The target was a COG4186 predicted phosphoesterase or phosphohydrolase from Caudoviricetes, possibly one domain of it: MSNVYVFSDPHFHHRNMAIRRGFENEIEMNDHIIKMYNSVVNKRDTCIILGDITMEKANYDILNCLNGIKHIVLGNHDEGQHTKILQQYVNKICGMLNYKGFILTHCPIHPSQLDFRYSKNIHGHVHADSLDDPRYINVSAEVINYTPVLLSSL

The starting design was a 93-residue minibinder: MMFLEKMNEKEKAFYQRLLATIAQSRKGGEEAIQKIVSELADEIRKQIKDPEIKLDLLKVAVNSLNAKHGLGLSYKRKEELVEKYAEKALEGN

Modelled complex:
Amino acid sequence: MSNVYVFSDPHFHHRNMAIRRGFENEIEMNDHIIKMYNSVVNKRDTCIILGDITMEKANYDILNCLNGIKHIVLGNHDEGQHTKILQQYVNKICGMLNYKGFILTHCPIHPSQLDFRYSKNIHGHVHADSLDDPRYINVSAEVINYTPVLLSSL
Amino acid sequence: MMFLEKMNEKEKAFYQRLLATIAQSRKGGEEAIQKIVSELADEIRKQIKDPEIKLDLLKVAVNSLNAKHGLGLSYKRKEELVEKYAEKALEGN
């Protein structure tokens, strides 16, 4: 049986983000994320990555270091013109994804979009969760200790 | 980081539930996150035997809750919180 994980905002190669996160540099951050990711995601598993893969550059080859099947929900730093390159490293690209009763997006969606019963929003992006609403689940890398979270646990 | 390599499957499952709890946690200030840290310390005590893993998970909880809720806690303050709840996490071996 394969597992499905969720994870957001790796920001691979992003030196300023690495410093903000407390790493010495982007190389240290990249290596840490790869190690944490691969410690839980196996080759048969799927991880849904909720965007901001890299910082505006199409240097996606680092995704080959990540185990398993990769489904991408595009973030605001994942330039659309680069999707032809990104698709060479991942299995699926979408703008948002409805999966197992969750709405998976890079940014939190407007609350009116969650007025249906049993719907929750799994998201990343925000540096502070301003919504005090239990329907929003923040899986940005630093919130979940750089470790993809098992979707069935949410 | 190295603590994941030490964990058995039951401990890894708990780690996943801890992260899920934090990802789903309600917004609050430092007092609210201390309540969550206290509850997590109690669950760590019940679910984890290795004291090094207990303390590592407590550090994860404080760091992750600080990040989720945008509290901007200093390194020193985060260490104080870990120390404050360490006995509760270690109690009962």

The site ran from the target's helical K35 and M36, across a largely nonpolar stretch including V143, I144, V149 and L150, to the strand at N138 and a polar loop bearing S130 and D132. The binder's second helix lay along it, flanked by the first and fourth. All structures and effects on binding described here were computed, and none was tested experimentally.

## Variant 1

The swaps were M1->S and K27->R. Binder M1 had rested on target K35, and K27 on S130 and D132. Predicted affinity improved over the start, making this the running best. S1 still met K35, while R27 lay against D132 and gained a backbone hydrogen bond with it. Arginine plausibly suited this acidic loop, though neither swap was isolated.

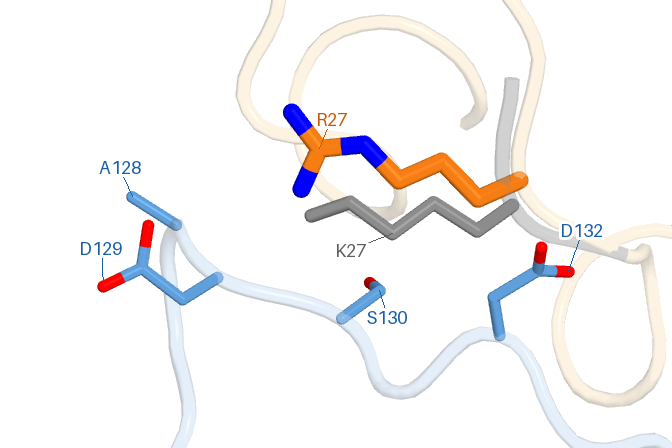
K27->R beside target D129, S130 and D132, with the old side chain gray, the new one orange and target residues blue. The close-ups each come from a single predicted structure, whose polar contacts are dashed; the discussion ignores those that don't recur across predictions.

## Variant 2

S1->M and R27->K restored the starting residues, alongside R26->K and E83->K. Binder R26 had formed a salt bridge with target D132 and touched P134; E83 had no steady partner. Predicted binding fell sharply. K26 stayed against D132 without the salt bridge, and M1 and K27 only grazed the target. Lysine may have been a poor substitute for the forked guanidinium of R26.

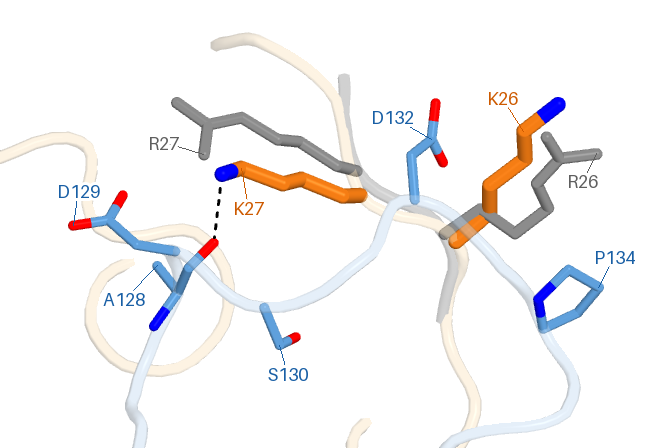
R27->K and R26->K near target S130, D132 and P134.

## Variant 3

This combined F3->L, A23->Q, R26->K and H69->T. Binder A23 had shared a main-chain hydrogen bond with target N138, and R26 paired with D132; F3 and H69 only brushed N145 and A128. The predicted effect was strongly unfavorable. No reliable complex emerged, so the cause was uncertain, but glutamine could have crowded a spot where the backbones met.

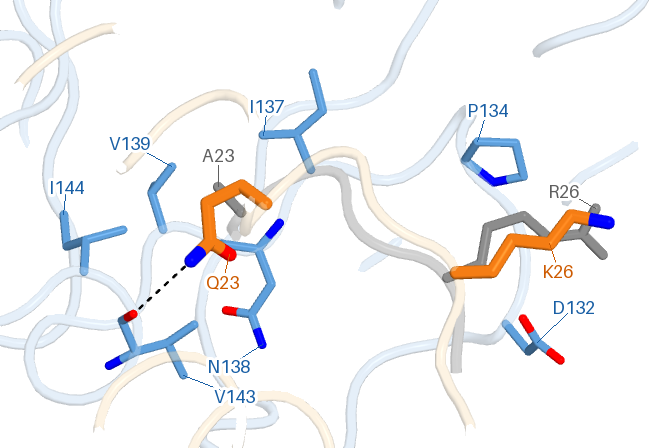
A23->Q and R26->K with target D132, I137 and N138.

## Variant 4

The single swap V60->Y replaced a fourth-helix valine that sat against target N145. The variant was predicted to bind far less favorably than the running best. Y60 still touched N145, so the contacts alone offered no explanation. I suspect the ring was too bulky there.

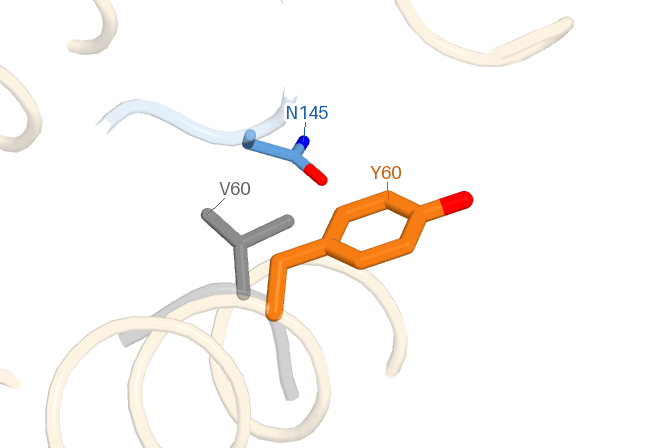
V60->Y beside target N145.

## Variant 5

Here the swaps were L4->A, I22->F, A23->G and G70->I. Binder L4 had leaned on target M36 and S39, and A23 bonded to N138; I22 and G70 just reached V143 and A128. Predicted affinity diminished greatly, and the binder's placement became uncertain. Alanine offered M36 less surface, and glycine may have loosened the second helix, but no one swap could be blamed.

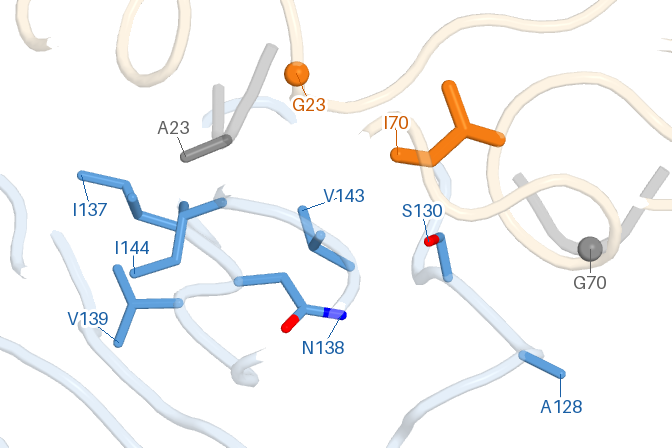
A23->G and G70->I laid onto the earlier design's pose, near target A128, N138 and V143.

## Variant 6

Q16->L, L19->N, A20->S and A67->I came together. Binder Q16 had hydrogen-bonded to the backbone of target P148 and L150, and L19 nestled against I144, T147 and V149. A20 touched S153, and A67 touched E142 and V143. Modelled binding went down steeply.

L16 shifted to V40, and I67 kept alanine's partners. N19 bonded to I144 and N145, and S20 to S153, but the binder's Y15 lost its bond to N145 and S64 traded the V143 backbone for N145. The new hydrogen bonds apparently could not repay the lost backbone anchors and nonpolar cover.

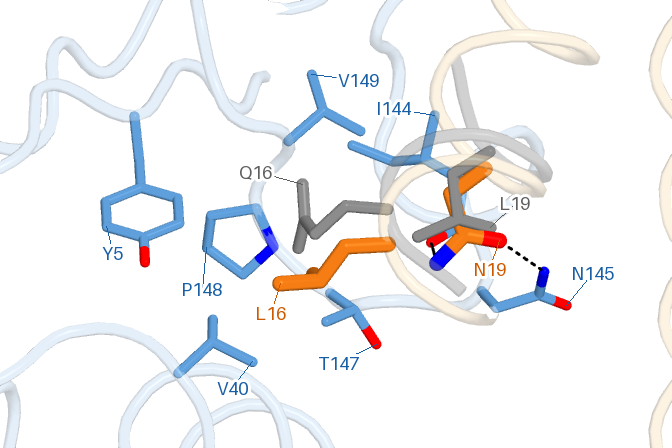
Q16->L and L19->N among target V40, I144, P148 and V149.

## Variant 7

This variant carried S1->E, L19->M, V60->Q and G70->V. Binder S1 had touched target K35, L19 the patch around I144, V60 N145, and G70 only faintly A128. The computed effect was heavily unfavorable, with no dependable binding mode. Flexible methionine and glutamine may have fitted less snugly than the branched residues they replaced.

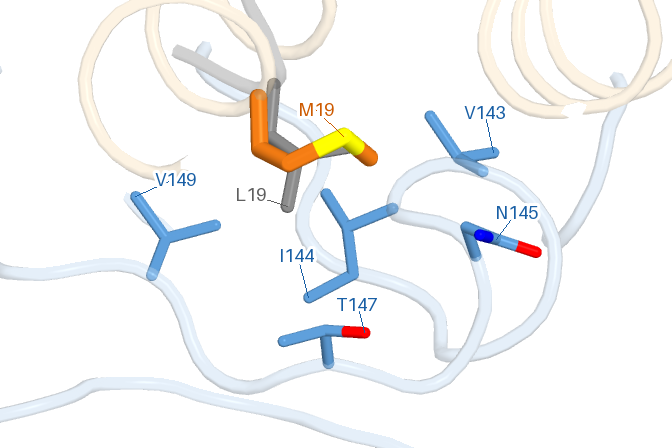
L19->M against target I144, T147 and V149.

## Variant 8

K88->I changed a fifth-helix lysine with no lasting target contact. The variant was predicted to bind more favorably and became the running best. I88 made no steady contact either, so the interface did not explain the gain; an effect on the binder's own fold was one possibility.

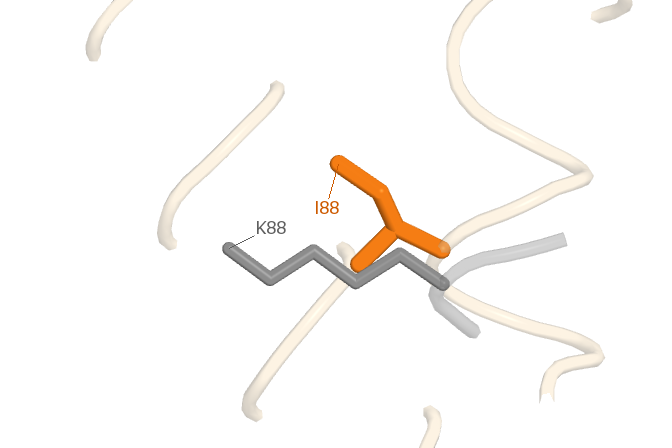
K88->I, with no target residue near enough to be drawn.

## Variant 9

Q16->E and K68->R altered the binder glutamine that gripped the backbone of target P148 and L150, and a lysine lying on V143. Predicted affinity dropped far below the running best, and no convincing pose was found. Glutamate lacks the amide that can donate to a backbone carbonyl, a plausible cause, though R68 may have contributed.

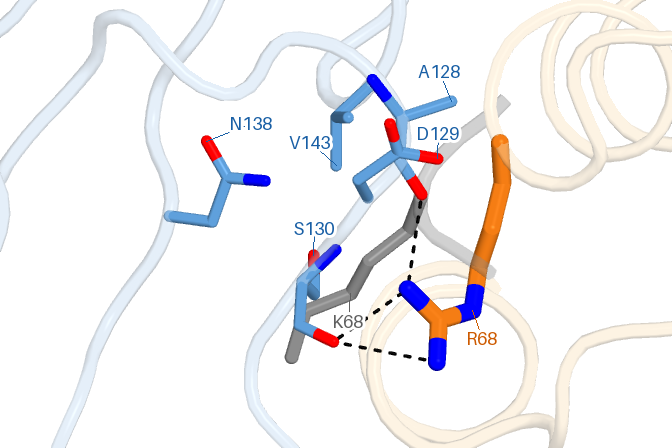
K68->R near target D129, N138 and V143.

## Variant 10

The swaps were L4->M and Y15->L. Binder L4 had touched target M36, while Y15 lay on T147 and hydrogen-bonded to it and to N145. Expected binding went down markedly. M4 reached both M36 and S39, but L15 held nothing steadily, making the missing ring and hydroxyl the likelier cause.

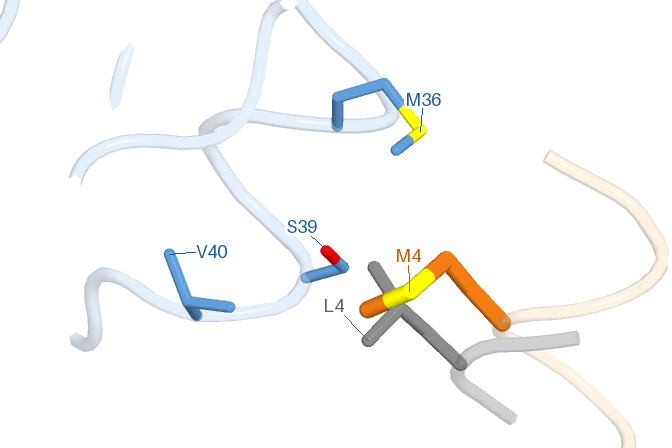
L4->M beside target M36, S39 and V40.

## Variant 11

This combined S1->M, Q24->R, R45->S and A61->V. Binder S1 had by now settled on target M36, and Q24 lay on I137 and L154; the other two lacked stable contacts. The predicted effect was unfavorable. M1 met K35, while R24 kept I137 and bonded to the S153 backbone but lost L154. A positive charge near target K120 may also have cost something.

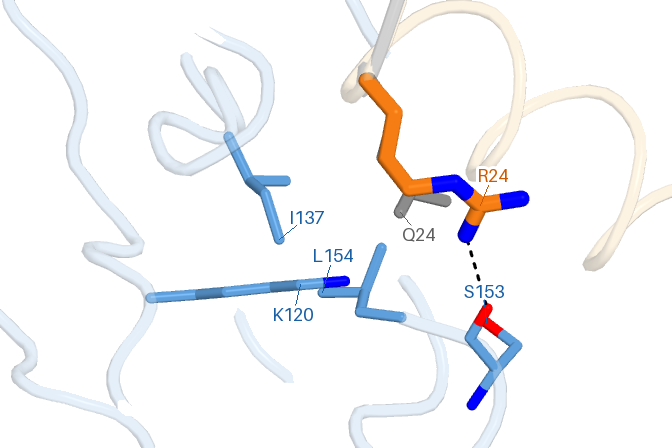
Q24->R among target K120, I137, S153 and L154.

## Variant 12

L4->I, R27->K, I33->M and K68->Q came together. Binder L4 had touched target M36, R27 bonded to the backbone of D129 and S130, and K68 rested on V143; I33 had no steady partner. In the computed complex, this variant was predicted to bind more favorably, and it took over as the running best.

I4 covered M36 and S39, and Q68 kept V143 while adding a hydrogen bond to N138. K27 touched only S130, R26 slipped off P134, and M33 stayed out of the interface. The amide pairing with N138 was an attractive but unproven explanation, and arginine at 27 was evidently dispensable.

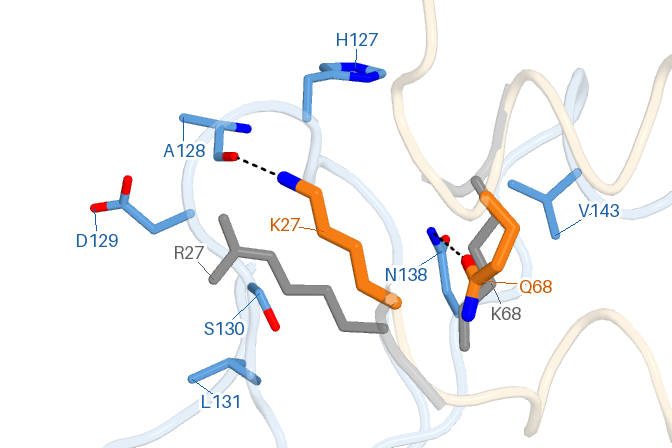
R27->K and K68->Q with target D129, S130, N138 and V143.

## Variant 13

The swaps were Q16->L, A23->F, Q24->S and Q68->E. All four binder residues had made hydrogen bonds: Q16 to target P148 and L150, A23 and Q68 to N138, and Q24 to K120. Predicted affinity diminished drastically, and the complex could not be modelled with confidence. Removing three amides while putting a ring at 23 probably disturbed several anchors at once.

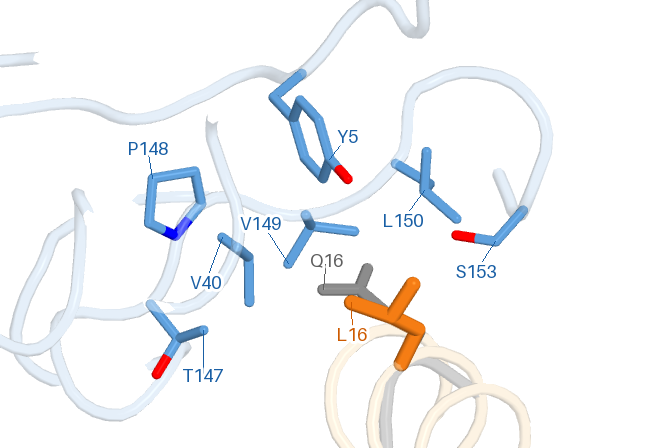
Q16->L laid onto the earlier design's pose, by target P148, V149 and L150.

## Variant 14

This variant carried L19->V, R26->W, K27->W and Q68->N. Binder L19 had covered target I144, T147 and V149, R26 paired with D132, K27 touched S130, and Q68 bonded to N138. Computed binding fell a long way.

N68 kept its bond, but V19 lost T147, and the binder's Q16 no longer lay against V149 and L150. W26 met S130 and N138, and W27 met D132, leaving the salt bridge unreplaced. Lost charge pairing and thinner packing were both likely contributors.

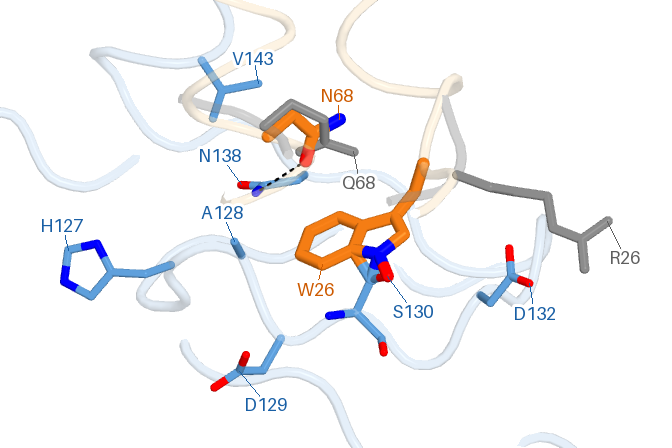
R26->W and Q68->N near target S130, D132 and N138.

## Variant 15

A23->N and V60->F replaced the binder residues facing target N138 and N145. The predicted effect was severely unfavorable, and the binder found no well-defined position. Both swaps added bulk, echoing glutamine and phenylalanine at 23 and tyrosine at 60, so crowding seemed a reasonable guess.

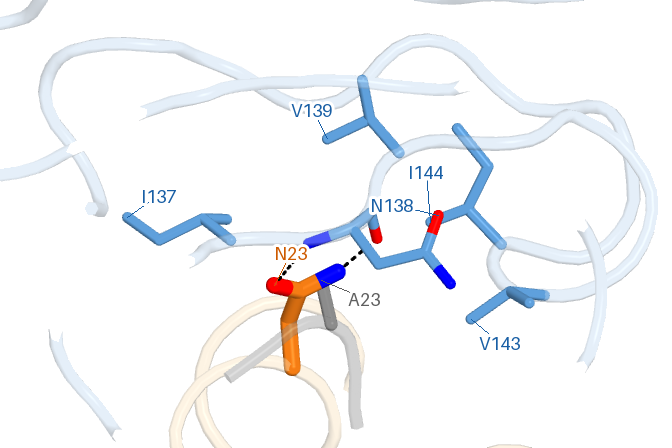
A23->N beside target I137, N138 and V143.

## What the target wanted

The best design overall was variant 12: SMFIEKMNEKEKAFYQRLLATIAQSRKGGEEAMQKIVSELADEIRKQIKDPEIKLDLLKVAVNSLNAQHGLGLSYKRKEELVEKYAEIALEGN

It kept M1->S, L4->I, I33->M, K68->Q and K88->I, with position 27 back at lysine. Its interface was modelled confidently, and its predicted binding was far better than the start's.

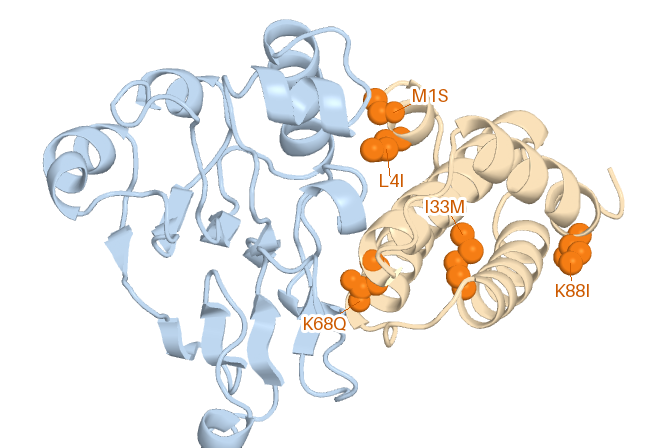
The final complex, with the target pale blue, the binder pale orange and side chains that differ from the start as orange spheres.

The predictions favored a nonpolar center ringed by hydrogen bonds, many to the target's backbone. On the binder's second helix, that meant leucine at 19 over I144 and V149, tyrosine at 15 for N145 and T147, glutamine at 16 for P148 and L150, alanine at 23 against N138, and glutamine at 24 by K120, I137 and L154. Beyond it, they favored arginine at 26 for D132, while 27 accepted lysine or arginine. An aliphatic residue at 4 covered M36, and the fourth helix supplied compact V60 at N145, with S64, A67 and Q68 around V143.

They argued against an aromatic ring at 60, glycine or anything larger than alanine at 23, and giving up Y15, Q16, L19 or R26. Of these warnings, only the one against tyrosine at 60 rested on an isolated swap.